# Design review: a minibinder for a Tox-REase-5 domain-containing protein

The target is a Tox-REase-5 domain-containing protein from Burkholderiaceae.

Target sequence: MNPEPRRYQARITGFEYGIVTNGQGRETSQGWNMEWAWLGTDFDGFQPSQCLLQEAKGNYDQFIGADDKPKPFFVGFKRMADQIFDQGTTVRANPPARLTWYFQTPKTREYMISTLRAAGVPSVNQP

Starting binder sequence: MSIREQMLRVGERIIRLAEEIMKHPDAPIPAVTPEGARVTRAADGTVTIEPDEFRLRVSPLDDDR

Computed backbone of the complex, before any changes:
Amino acid sequence: MNPEPRRYQARITGFEYGIVTNGQGRETSQGWNMEWAWLGTDFDGFQPSQCLLQEAKGNYDQFIGADDKPKPFFVGFKRMADQIFDQGTTVRANPPARLTWYFQTPKTREYMISTLRAAGVPSVNQP
Amino acid sequence: MSIREQMLRVGERIIRLAEEIMKHPDAPIPAVTPEGARVTRAADGTVTIEPDEFRLRVSPLDDDR
Repeated sequence: MNPEPRRYQARITGFEYGIVTNGQGRETSQGWNMEWAWLGTDFDGFQPSQCLLQEAKGNYDQFIGADDKPKPFFVGFKRMADQIFDQGTTVRANPPARLTWYFQTPKTREYMISTLRAAGVPSVNQP
Repeated sequence: MSIREQMLRVGERIIRLAEEIMKHPDAPIPAVTPEGARVTRAADGTVTIEPDEFRLRVSPLDDDR
């Protein structure tokens, strides 16, 4: 498995995963997965000095078809939409907390941008 | 405590503890810190740090995700 999506989340949230390849080329767990809960809602990251909660999404471009429609049976964009609204509701009710969604690739972000705007959730493309 | 104060004060304390845990993965983890945060370790190695309004979970990397 390519560790790049895990490195992206770590880069955005400020934690680095350590992935150790054993003598037979297999990954073993040397890294950490971090998850924040605040007021009953989960987030990928938290920057306290900025009052900033974070969500980081890697490259989902392969699940967007040639007509810019999602591939059949892929439910990940629906889950993403549910996340956007749940996180947005929690953060919006509790100023000065802020929420930013970070996308590794522009195509994935562009696919979700109308949902993000409808929920009032800022987003950026930050490779 | 205000939301801003809560986020800054509690959040920074949890982050510092998590960084110490990650620097010393084989060291014992205390059940309660001197500041009163609850710290638990599950059988799968997941560590949970639970101040009142925030919970941080630090778990071994899951390759299936």

All structures and binding changes below come from a model's prediction of each variant's interface, and none is measured.

## 1. Glu53Asp

Binder loop residue Glu53 grazes target Ala37, Trp38 and Leu39. With Glu53Asp, the binder is expected to bind less avidly than the starting design, which remains the current lead. The model cannot place the variant reliably, and such light contacts do not explain the loss.

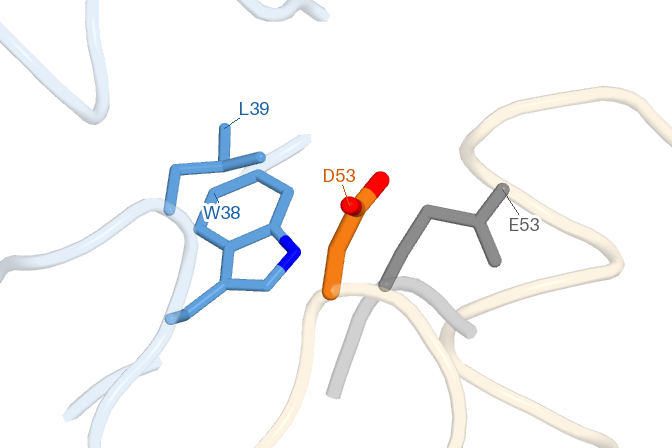
Glu53Asp, with the old side chain gray, the new one orange, and target Trp38 and Leu39 blue. Each close-up shows one of several predicted models, with close polar atoms joined by dashes; the text counts only contacts that most of the models share.

## 2. Ile14Asn

Ile14, in the binder's first helix, rests against target Trp36. The Ile14Asn variant loses predicted affinity and is dropped. No dependable binding mode emerges, probably because a polar amide is a poor partner for the broad indole ring.

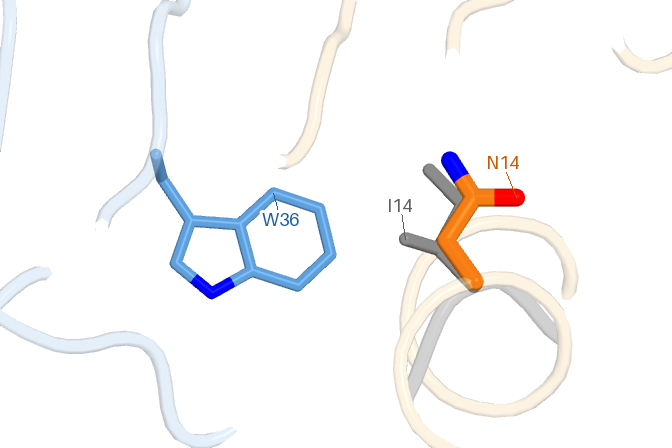
Ile14Asn beside target Trp36.

## 3. Arg4Ala and Leu56Met

Binder helix residue Arg4 meets target Cys51 and Pro96, while Leu56, on the binder's third strand, meets target Met34 and Trp36. In the predictions, Arg4Ala with Leu56Met appears to compromise binding severely, and both are discarded. The complex becomes uncertain. Lost packing at position 4 or a more flexible side chain at 56 could be responsible.

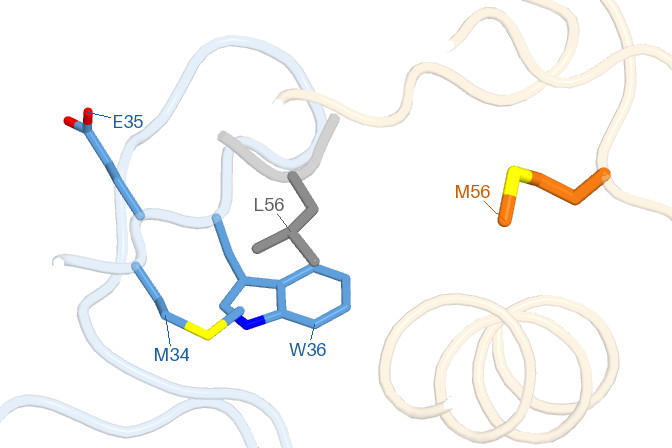
Leu56Met overlaid on the earlier pose, with target Met34, Glu35 and Trp36.

## 4. Ile14Met and Met22Ile

On the binder helix, Ile14 touches target Trp36 and Met22 touches target Trp32. The computed effect of Ile14Met with Met22Ile is favorable, and this design becomes the current lead. Both new residues keep their tryptophan partners. Binder Ile22 and Val58 also reach target Phe15, and binder Pro60 meets target Trp32. The pair may fit this aromatic surface more closely, though neither mutation can be credited alone.

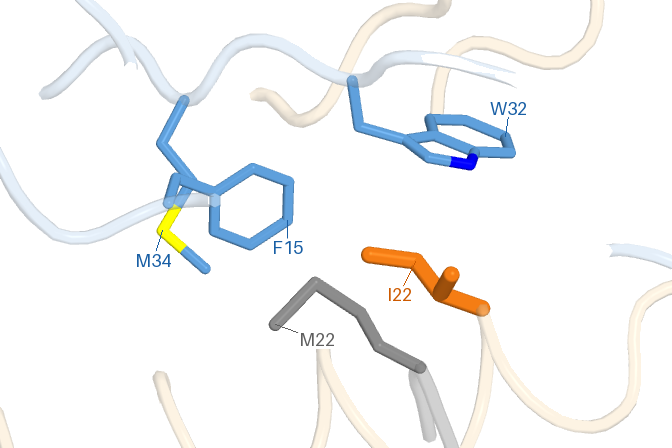
Met22Ile with target Phe15, Trp32 and Met34.

## 5. Leu17Ala

Binder helix residue Leu17 has no persistent target contact. Judged against the current lead, Leu17Ala confers diminished predicted binding and is not kept. Alanine also stays clear of the target, but binder Ile22 and Val58 lose target Phe15. The leucine may help position the residues that do make contact.

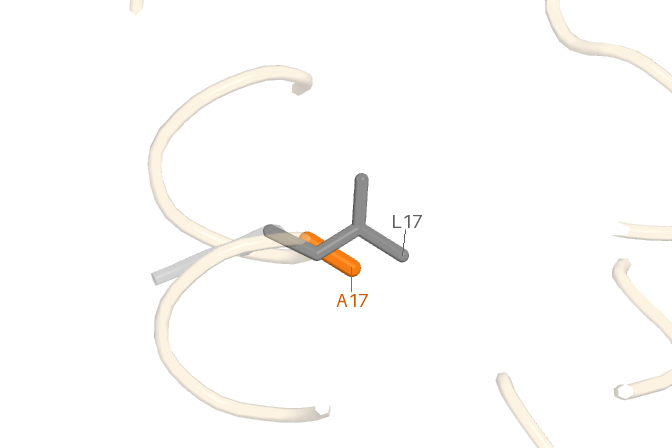
Leu17Ala, with no target residue near enough to draw.

## 6. Lys23Arg

Lys23, further along the binder helix, makes no consistent contact with the target. By prediction, the binder with Lys23Arg should bind less avidly than the current lead, so lysine stays. Arginine finds no steady partner in this design, leaving the decline unexplained.

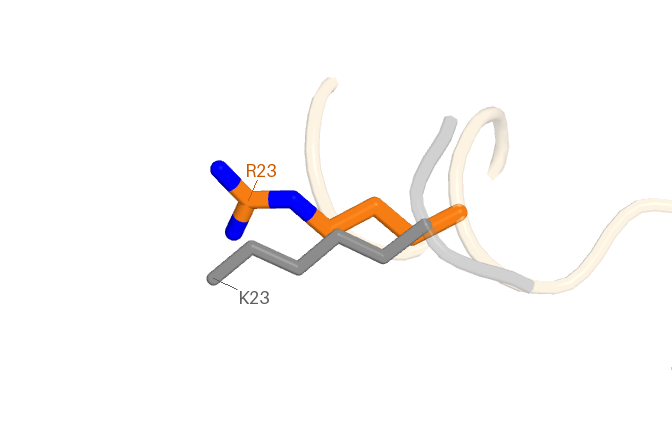
Lys23Arg, with no target residue close enough to show.

## 7. Met7Glu

Binder helix residue Met7 nestles among target Trp38, Phe46, Cys51, Leu53 and Ala97. The Met7Glu variant loses a great deal of predicted affinity and is rejected. The model finds no convincing complex, likely because burying a carboxylate in this nonpolar pocket strips away its water without compensation.

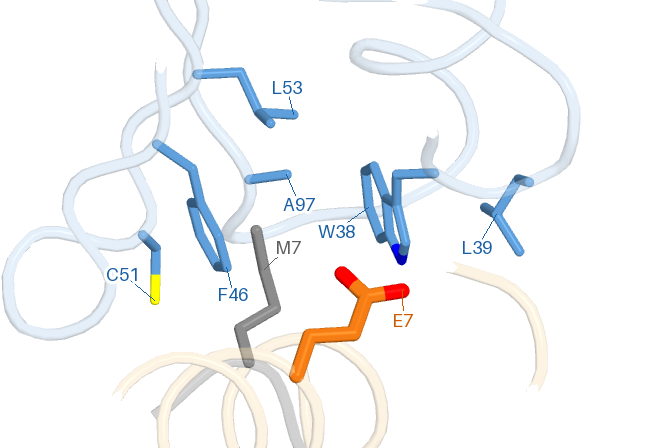
Met7Glu overlaid on the earlier pose, amid target Trp38, Phe46, Cys51, Leu53 and Ala97.

## 8. Phe54Tyr

Phe54, on the binder's third strand, lies against target Trp36, Trp38 and Phe46. In the model, Phe54Tyr appears to weaken binding sharply, so phenylalanine is retained. The variant's placement is unreliable. Its added hydroxyl may find neither room nor a hydrogen-bond partner in this aromatic cluster.

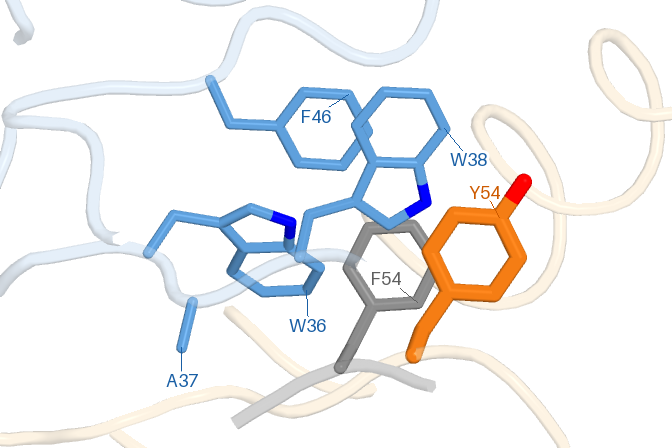
Phe54Tyr with target Trp36, Ala37, Trp38 and Phe46.

## 9. Arg4Leu

Near the start of the binder helix, Arg4 leans on target Cys51 and Pro96. The predicted effect of Arg4Leu is strongly detrimental, and the current lead stands. No trustworthy arrangement results. As the alanine-containing design also fares badly, this site may need arginine's reach or charge.

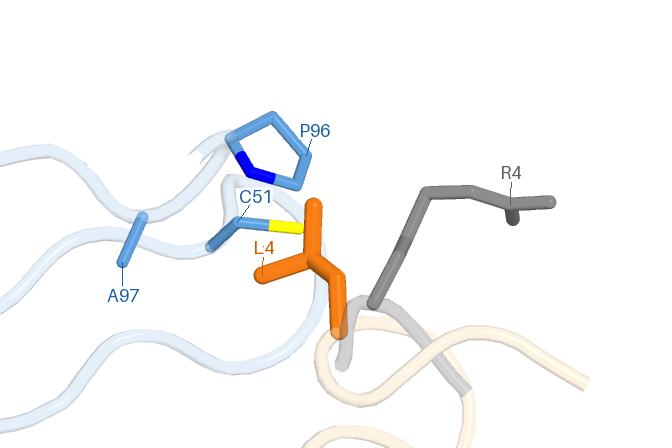
Arg4Leu near target Cys51, Pro96 and Ala97.

## 10. Pro51Tyr

Pro51, on the binder's second strand, has no lasting target contact. Against the current lead, Pro51Tyr confers greatly improved predicted binding, and this design takes its place. Tyrosine makes no steady contact either, so direct packing does not explain the gain. Replacing proline restores a backbone NH and may stabilize the sheet that presents the third strand to the target.

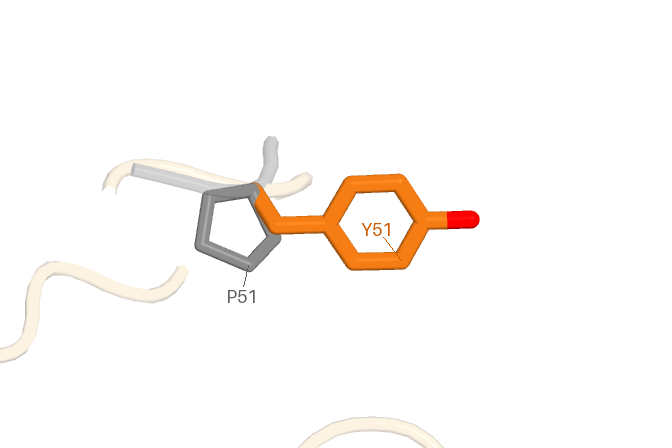
Pro51Tyr, with no target residue within drawing range.

## 11. Arg57Ala and Asp62Arg

Binder strand residue Arg57 forms a backbone hydrogen bond and a salt bridge with target Glu35, while binder loop residue Asp62 brushes target Arg6 and Ser29. With Arg57Ala and Asp62Arg, the binder is expected to bind about as avidly as the current lead, which is retained. Binder Ala57 keeps the backbone bond, and Arg62 has no regular partner. The Glu35 salt bridge disappears, as does one between binder Arg55 and target Asp42, suggesting that these charge pairs are dispensable here.

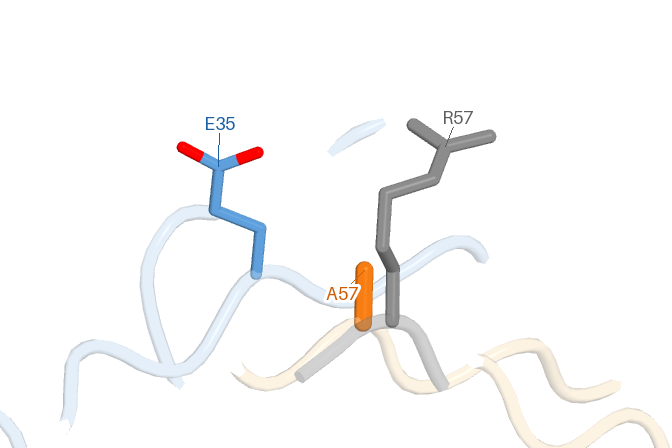
Arg57Ala opposite target Glu35.

## 12. Met7Ile

In the current lead, binder Met7 contacts target Trp38, Phe46, Cys51 and Ala97. The Met7Ile variant loses modelled affinity and is set aside. Isoleucine trades target Ala97 for Pro48, keeping the other partners, and binder Leu8 loses its own contact with Pro48. Hydrophobicity alone seems insufficient: the pocket probably prefers methionine's long, unbranched shape.

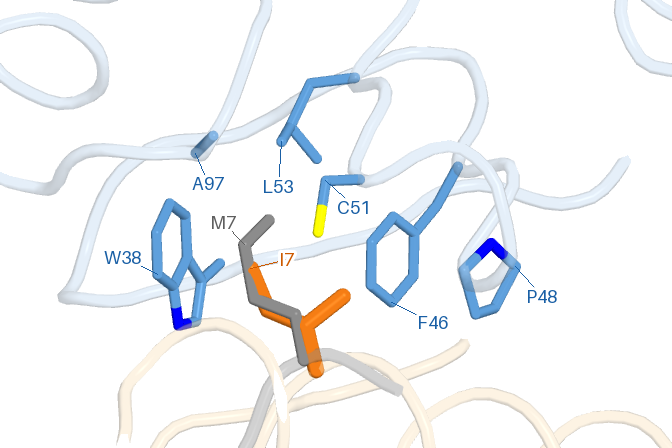
Met7Ile among target Trp38, Phe46, Pro48, Cys51 and Ala97.

## 13. Glu53Asp

Binder Glu53 now rests on target Leu39, and their backbones share a hydrogen bond. In this background, Glu53Asp appears roughly neutral for predicted binding and is not adopted. Aspartate preserves both interactions, although binder Leu61 loses target Asn33. The contrast with design 1 suggests that side-chain length matters less once the backbone is anchored.

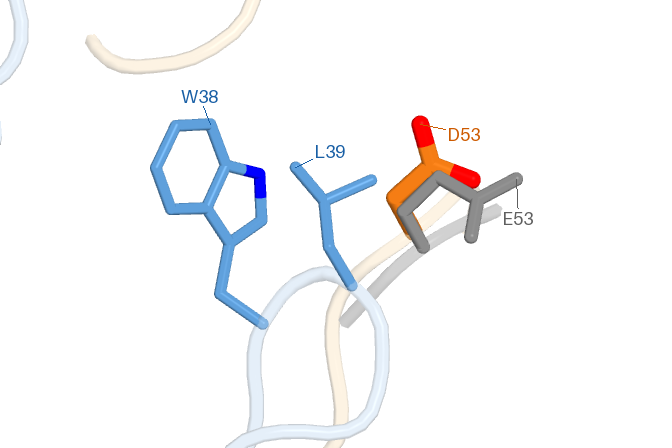
Glu53Asp beside target Trp38 and Leu39.

## 14. Arg55Lys and Arg57Pro

Binder strand residues Arg55 and Arg57 pair their backbones with target Ala37 and Glu35 and form salt bridges to target Asp42 and Glu35, respectively. The computed effect of Arg55Lys with Arg57Pro is severely detrimental, and neither is kept. The model gives no reliable complex. Proline is the likelier cause because, unlike alanine in design 11, it lacks the NH used in strand pairing, but the lysine is not tested separately.

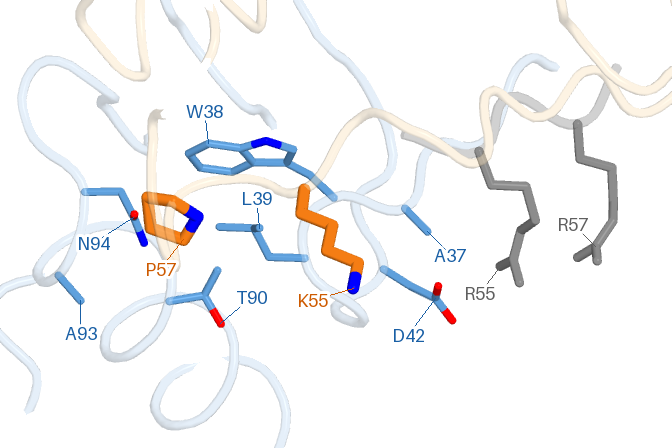
Arg57Pro and Arg55Lys overlaid on the earlier pose, near target Ala37, Trp38, Leu39 and Asp42.

## 15. Lys23Arg

Binder helix residue Lys23 still lacks a stable target partner. Relative to the current lead, Lys23Arg confers essentially no change in predicted binding and is not carried forward. Arginine now lies against target Tyr17 and hydrogen-bonds to it, while binder Leu61 loses that tyrosine. The gain and loss may cancel.

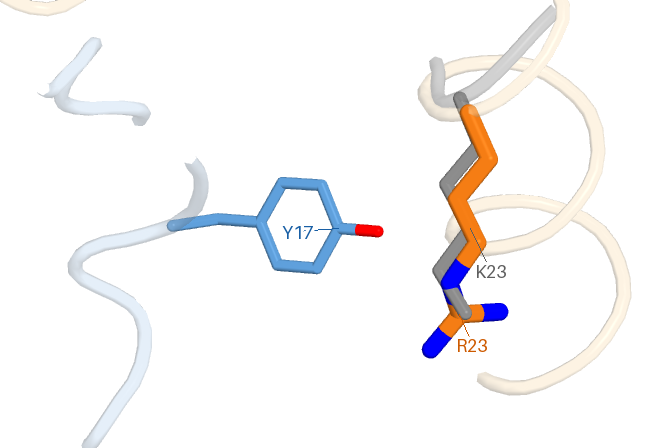
Lys23Arg next to target Tyr17.

## 16. Gly11Ile and Leu61Ile

Binder helix residue Gly11 skims target Trp36, Phe46 and Pro48. Binder loop residue Leu61 touches target Arg6, Tyr17, Gly31, Trp32 and Asn33, with a backbone hydrogen bond to Gly31. With Gly11Ile and Leu61Ile, the binder is expected to bind far less avidly than the current lead, which stays.

Binder Ile11 presses on the residues that glycine only skims. Binder Ile61 keeps the backbone bond but exchanges target Tyr17 and Asn33 for Pro3 and Arg7. Meanwhile, binder Ile3 loses target Asn94 and Pro96, and binder Arg4 loses target Cys51. Bulk at position 11 may lever the start of the helix away, though either mutation could contribute.

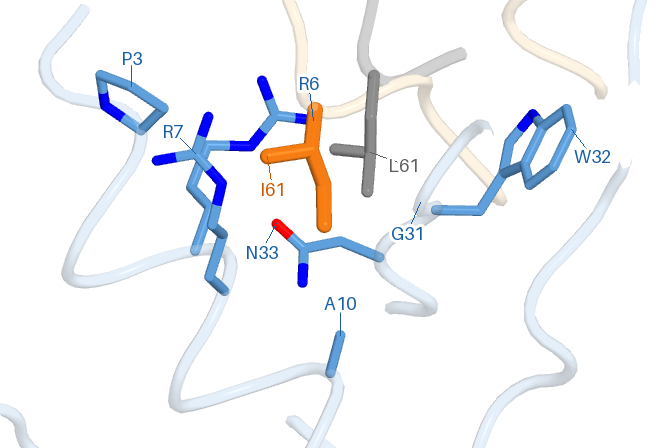
Leu61Ile with target Pro3, Arg6, Arg7, Gly31, Trp32 and Asn33.

## 17. Ile22Asn and Arg65Lys

Binder helix residue Ile22 touches target Trp32, while the binder's terminal Arg65 has no regular contact. The variant with Ile22Asn and Arg65Lys roughly keeps its predicted affinity, and the current lead is unchanged. Asparagine still meets Trp32. Binder Lys23 and Asp26 gain hydrogen bonds to the backbones of target Thr21 and Gly23, and binder Val58 reaches target Met34. These gains may offset binder Leu8 losing target Pro48 and binder Leu61 losing target Tyr17 and Asn33.

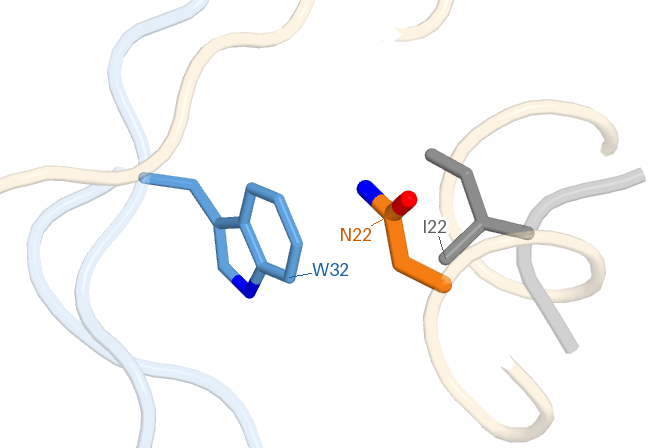
Ile22Asn beside target Trp32.

## The best design and what the predictions favor

Design 10 is the best overall. It carries Ile14Met, Met22Ile and Pro51Tyr and is predicted to bind far better than the starting binder, with a confidently modelled interface.

Final binder sequence: MSIREQMLRVGERMIRLAEEIIKHPDAPIPAVTPEGARVTRAADGTVTIEYDEFRLRVSPLDDDR

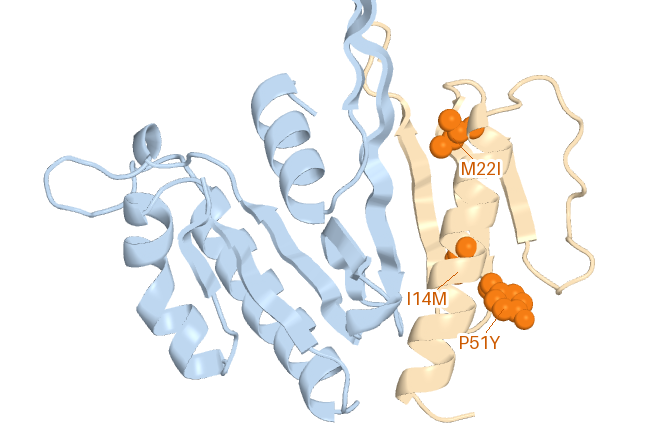
The final complex, with the target pale blue, the binder pale orange and side chains that differ from the start as orange spheres.

The predictions favor a binder that covers target Trp36, Trp38 and Phe46 with closely fitting nonpolar side chains: unbranched methionine at binder position 7, phenylalanine at 54 and a hydrophobic residue at 14. Arginine is preferred at binder position 4, against target Cys51 and Pro96. Away from the interface, binder Leu17 and Tyr51 are favored, perhaps as structural support.

They also favor backbone pairing of binder positions 53, 55, 57, 59 and 61 with target Leu39, Ala37, Glu35, Asn33 and Gly31. The salt bridges along this stretch seem optional, and binder position 22 can accept a polar residue, although both observations come from paired mutations.

In the binder, the predictions argue against charge or branching at 7, a polar amide at 14, a ring hydroxyl at 54 and leucine at 4. Less certainly, they also disfavor proline in the pairing strand and bulk at 11.